Engineer: How does a small helical binder grip a surface that mixes greasy side chains with charged ones, when burying the first is favorable but stripping water from the second is costly?

Analyst: That is the problem at this site on the damage-inducible protein DinB from Thalassospira. All structures and binding effects here are predicted rather than measured.

Engineer: The target sequence is: MNFNDYGRCMATFNSWQNSVLFDLCAQIGDLERRHDRGMFFGSIHNTLNHILYVDLRILTILRTGEAGPFEPTTIVADDFETLKAMRVEIDTEITEFVESTDHSWQDEIRELPFPDGVTRKLPRQLFLVQLFNHQTHHRSQITSELHKMGLDYGNTDVPYTPDLPLY

The starting minibinder is: MLTSEEILEIVKKEKDPDLTKELIRKLLRNEKDFSSRDAAILSELYIIYFKLREKKRKKKKKQ

What does the binder mutation F50->Y do?

Analyst: Predicted binding is weaker. F50, on binder helix 3, rests against target L52, L56, V76, M86 and I90. Tyrosine probably brings a hydroxyl into that nonpolar patch without a partner, though this candidate has no reliable placement to confirm it.

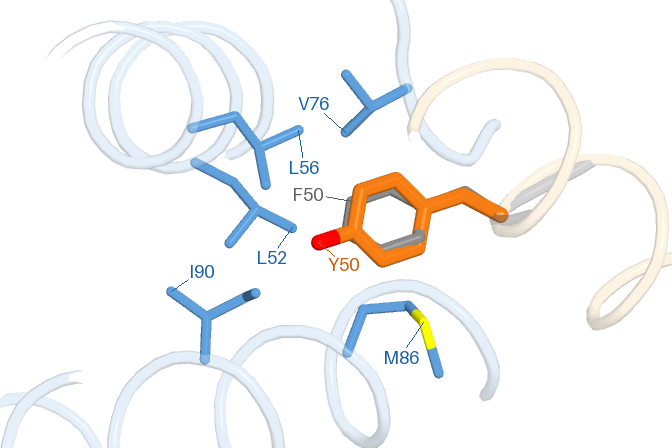
F50->Y, with the old side chain gray, the new one orange, and target L52, L56, V76, M86 and I90 blue. In every panel, a dashed line is a polar contact in that particular model; the description keeps to bonds found in a majority of the models.

Engineer: And Y46->I, a turn earlier?

Analyst: Computed binding goes down sharply. Y46 touches target L56 and hydrogen-bonds to R63 and E93. Isoleucine is shorter and cannot make those side-chain bonds, which may be why the binder's position becomes uncertain.

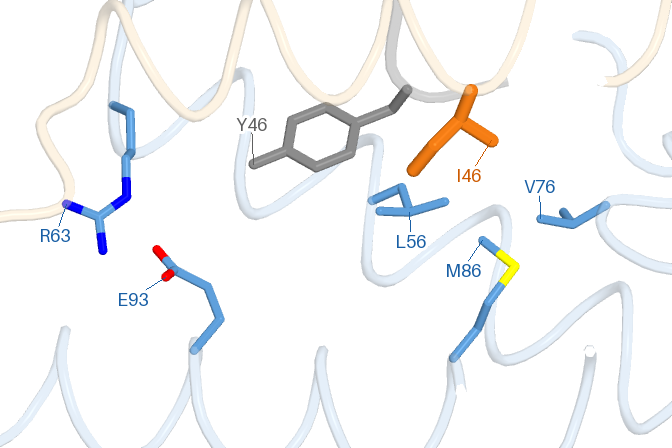
Y46->I with target L56, R63, V76, M86 and E93.

Engineer: What about F50->V?

Analyst: Predicted affinity is lower, and no dependable arrangement emerges. Valine is nonpolar but probably too small to cover the patch under the phenylalanine ring.

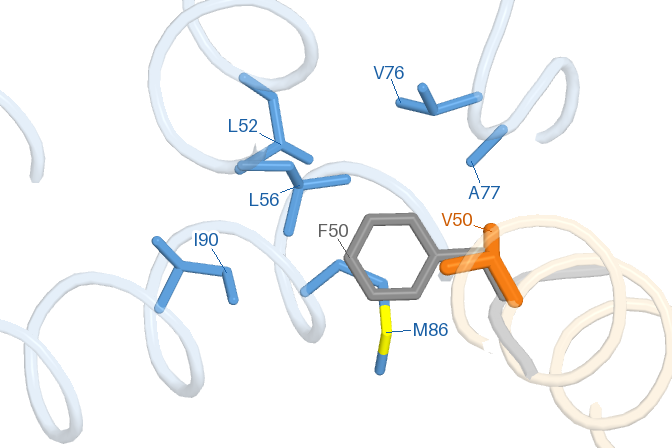
F50->V with target L52, L56, V76, A77, M86 and I90.

Engineer: How does F34->Y/K58->D fare?

Analyst: The modelled interface deteriorates, so the start remains the working design. Binder loop residue F34 lies against target T64, and K58 on helix 3 against target D79. Aspartate might repel D79, but the new contacts are uncertain and either mutation could be responsible.

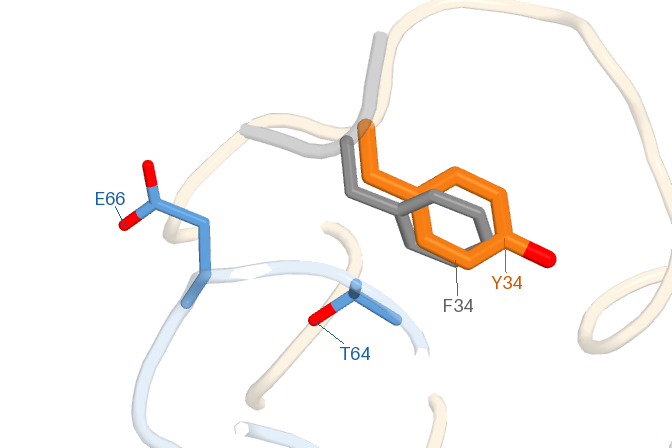
F34->Y with target T64 and E66.

Engineer: What happens with E31->K/E54->H?

Analyst: Predicted binding is much stronger, and this becomes the working design. On helix 3, E54 sits against target D78, D79 and T82, hydrogen-bonding to the aspartates' backbone. H54 instead meets target E81, T82 and A85 and hydrogen-bonds to T82. Removing a negative charge beside acidic residues plausibly helps. Binder loop position 31 makes no lasting contact either way, but its contribution cannot be separated.

Other contacts shift too. Binder S36 and A39 engage target A67, and binder S43 hydrogen-bonds to target T60. Binder K21 loses its salt bridge to target E89, while binder Y46 lets go of target L56 and E93.

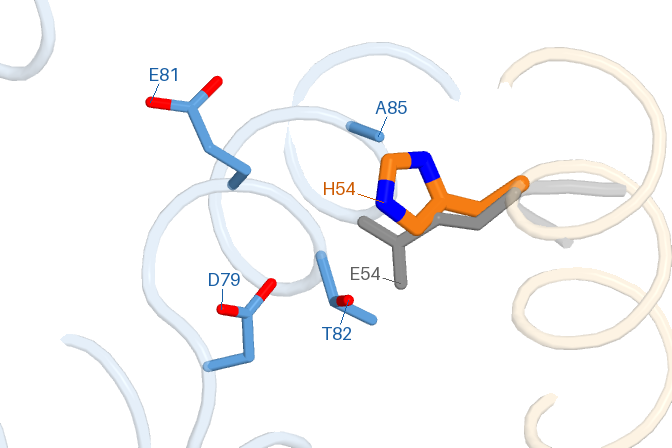
E54->H with target D79, E81, T82 and A85.

Engineer: From there, what does K21->R do?

Analyst: Predicted affinity is essentially unchanged, so lysine stays. K21 on helix 2 now forms a salt bridge with target E93, whereas arginine finds no consistent partner. Binder H54 also loses its contact with target E81 and its bond to T82, while binder K51 and R53 settle against target T82 and E89, respectively. These shifts may cancel.

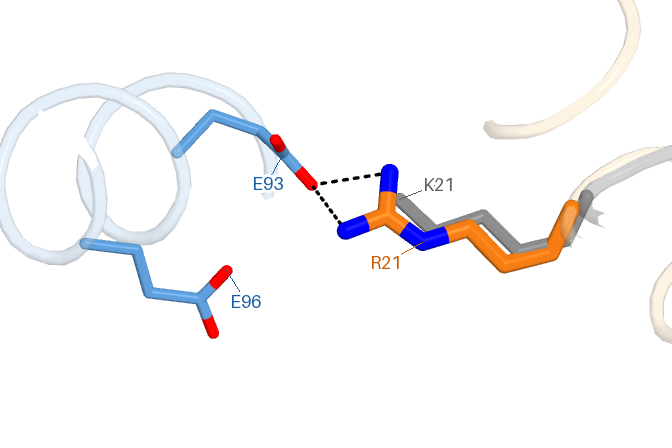
K21->R with target E93 and E96.

Engineer: And F34->N/I47->Y?

Analyst: The modelled interaction gets far weaker, with no trustworthy geometry. The pair replaces the ring against target T64 and the helix 3 isoleucine nestled among target L56, V76 and M86. Asparagine may be too polar, tyrosine too bulky, or both.

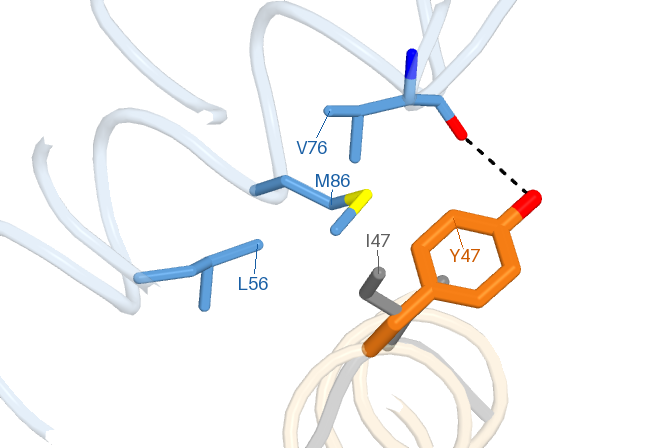
I47->Y with target L56, V76 and M86.

Engineer: What comes of S43->M/H54->N?

Analyst: Computed binding holds about level, and neither mutation is kept. On helix 3, M43 trades serine's hydrogen bond to target T60 for packing against target Y53, L56 and R57. N54 retains only A85 from histidine's target partners. A gain at one position may offset a loss at the other.

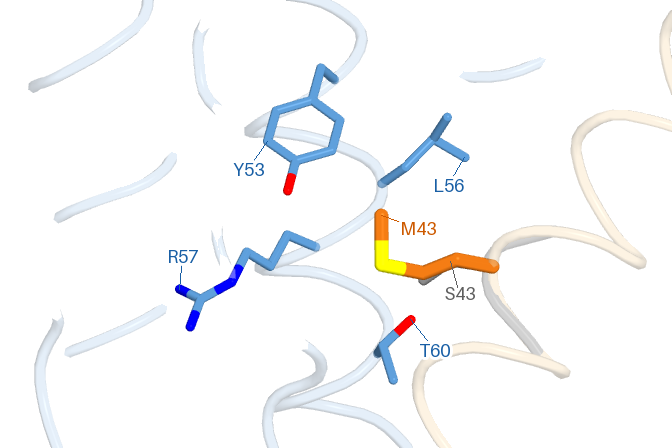
S43->M with target Y53, L56, R57 and T60.

Engineer: How about I47->M/H54->N?

Analyst: Predicted affinity is much lower, and the binder cannot be placed reliably. The previous candidate tolerates H54->N, so suspicion falls on flexible methionine replacing branched isoleucine against target L56, V76 and M86. However, binder M43 could be masking asparagine's cost in that candidate.

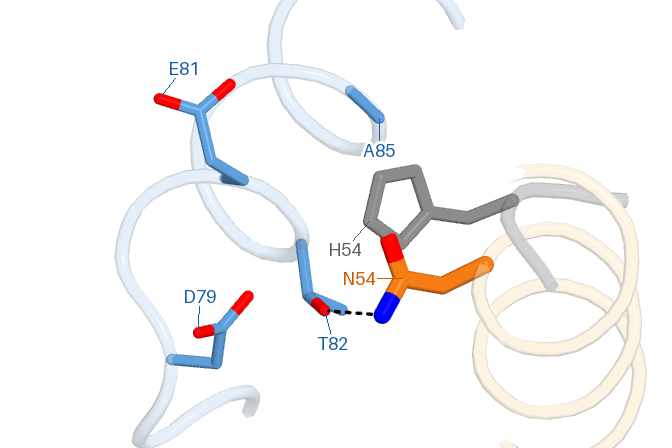
H54->N with target D79, E81, T82 and A85.

Engineer: What does S35->H/S36->M do, where the loop enters helix 3?

Analyst: The modelled interface deteriorates greatly. Binder S35 grazes target E66, and S36 hydrogen-bonds to the backbone of target A67. The candidate sits differently, with H35 on target P69 and M36 against target E71 and T74, including a backbone hydrogen bond with E71. These new contacts apparently fail to make up for the old arrangement.

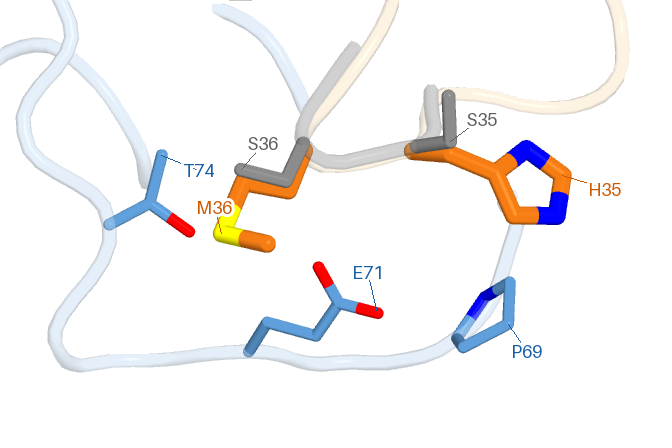
S35->H/S36->M with target P69, E71 and T74.

Engineer: And Y49->L/K61->E?

Analyst: Computed binding goes up, and both mutations join the working design. Neither helix 3 position holds a persistent target contact just before or after the change, although binder K51 gains packing against target T82. The contacts don't clearly explain the result or single out either mutation.

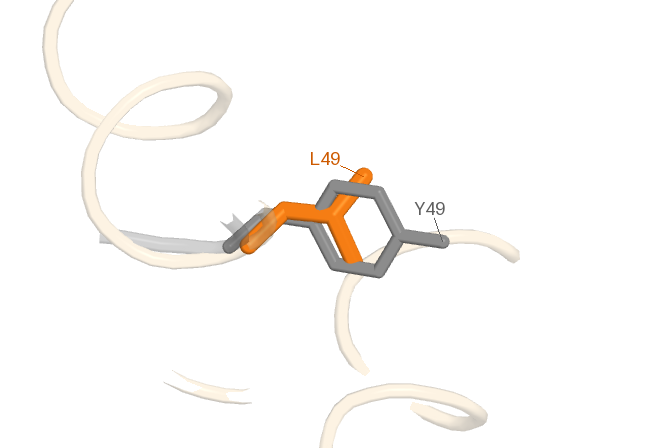
Y49->L, with no target residue close enough to draw.

Engineer: What about I47->T/F50->Y?

Analyst: Predicted binding is far weaker, with the geometry unresolved. In the working design, I47 covers target L56, V76 and M86, while F50 now lies against target M86, E89, I90 and E93. Both mutations add hydroxyls that may be costly to bury.

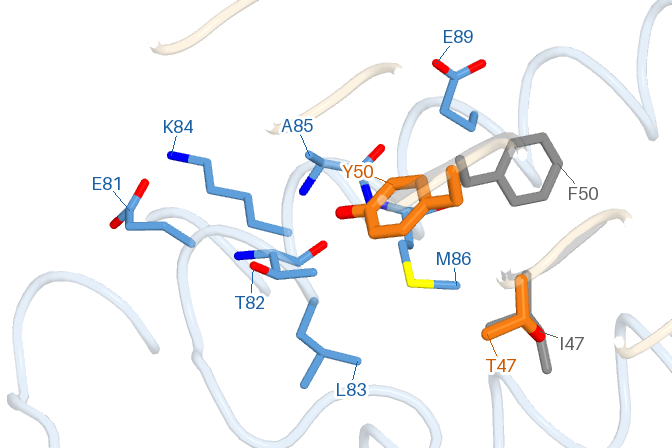
I47->T/F50->Y with target residues including T82, A85, M86 and E89.

Engineer: How does S43->D fare?

Analyst: The modelled interaction gets stronger, so the working design takes D43. Like serine, it hydrogen-bonds to target T60. A charged acceptor may strengthen that bond or benefit from nearby target R57, but that is inference, as no new salt bridge appears.

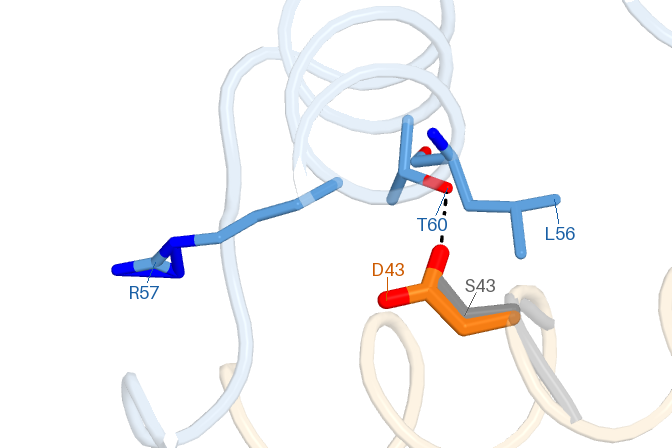
S43->D with target L56, R57 and T60.

Engineer: What happens with S36->W?

Analyst: Predicted affinity stays about the same, and serine remains. Tryptophan gives up the hydrogen bond to target A67's backbone and leans on target P69. Aromatic rings pack well against proline, which may make this an even trade.

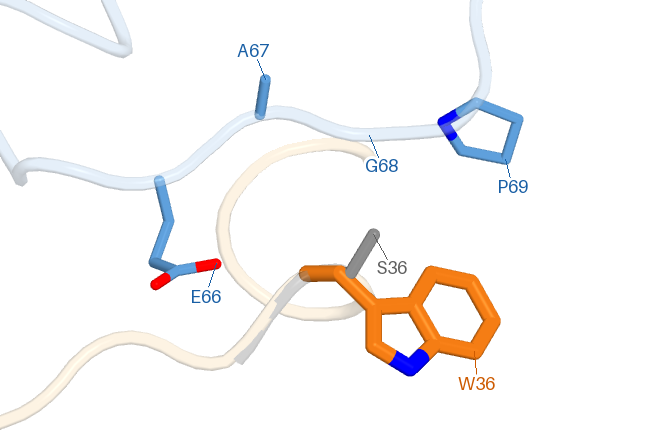
S36->W with target E66, A67, G68 and P69.

Engineer: And F34->V/A39->S?

Analyst: Computed binding goes down steeply. Binder F34 now reaches target T64 and E66, but valine reaches only T64. On helix 3, S39 keeps alanine's contacts with target E66 and A67 and adds a hydrogen bond to E66's backbone. Losing the ring or burying a hydroxyl may outweigh that bond.

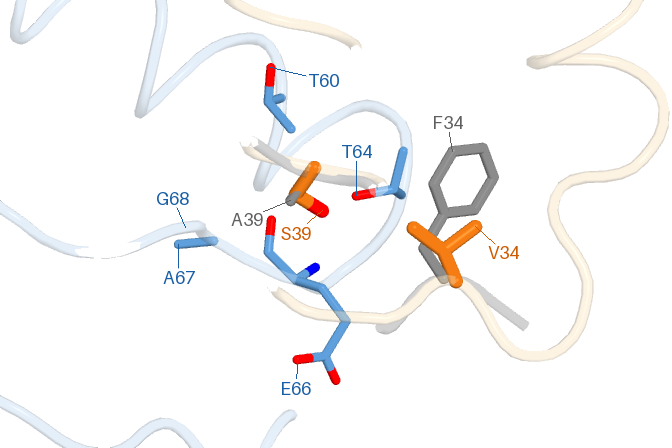
F34->V/A39->S with target T60, T64, E66, A67 and G68.

Engineer: What does F50->A do?

Analyst: Predicted binding is weaker, so phenylalanine stays. Alanine still touches target M86 and E89 but loses I90 and E93. Binder Y46 and R53 gain packing against target E93 and E89, respectively, apparently too little to replace the ring.

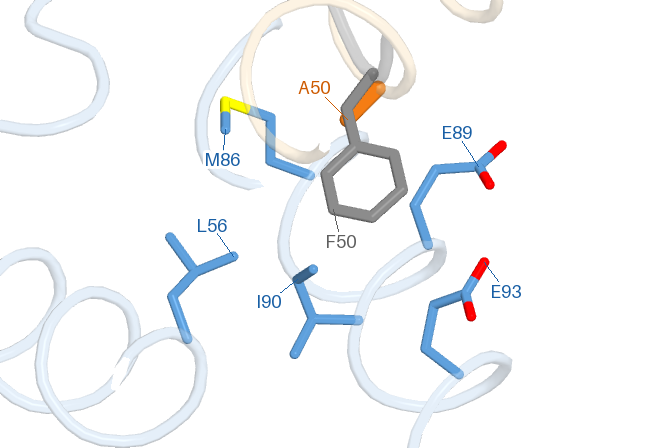
F50->A with target L56, M86, E89, I90 and E93.

Engineer: Which design comes out best overall?

Analyst: The one carrying E31->K/S43->D/Y49->L/E54->H/K61->E. Its predicted binding is much stronger than the start's, and its interface is modelled with confidence.

Its sequence is: MLTSEEILEIVKKEKDPDLTKELIRKLLRNKKDFSSRDAAILDELYIILFKLRHKKRKKKEKQ

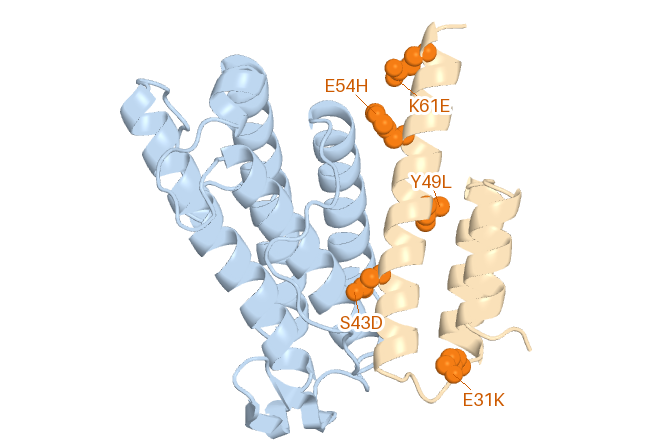
The final complex, with the target pale blue, the binder pale orange and side chains that differ from the start as orange spheres.

Engineer: So what does this target want from a binder?

Analyst: The predictions favor a nonpolar center on helix 3, with I47 against target L56, V76 and M86, and F50 against target M86 and I90. Position 50 prefers phenylalanine to smaller or hydroxyl-bearing side chains. Around that center, they favor polar partners: binder Y46 bonding to target R63, and binder D43 to target T60. Histidine at 54, against target T82 and A85, is favored over glutamate, at least alongside binder K31.

At the edges, binder L28, F34, S36 and A39 meet the target stretch from R63 to A67. Binder K51 hydrogen-bonds to target V76's backbone, and binder R53 pairs with target E89.

The predictions argue against giving up the ring at binder position 46 or 50, or enlarging 35 and 36 together. They also favor keeping binder F34 and I47, although that evidence comes entirely from paired mutations.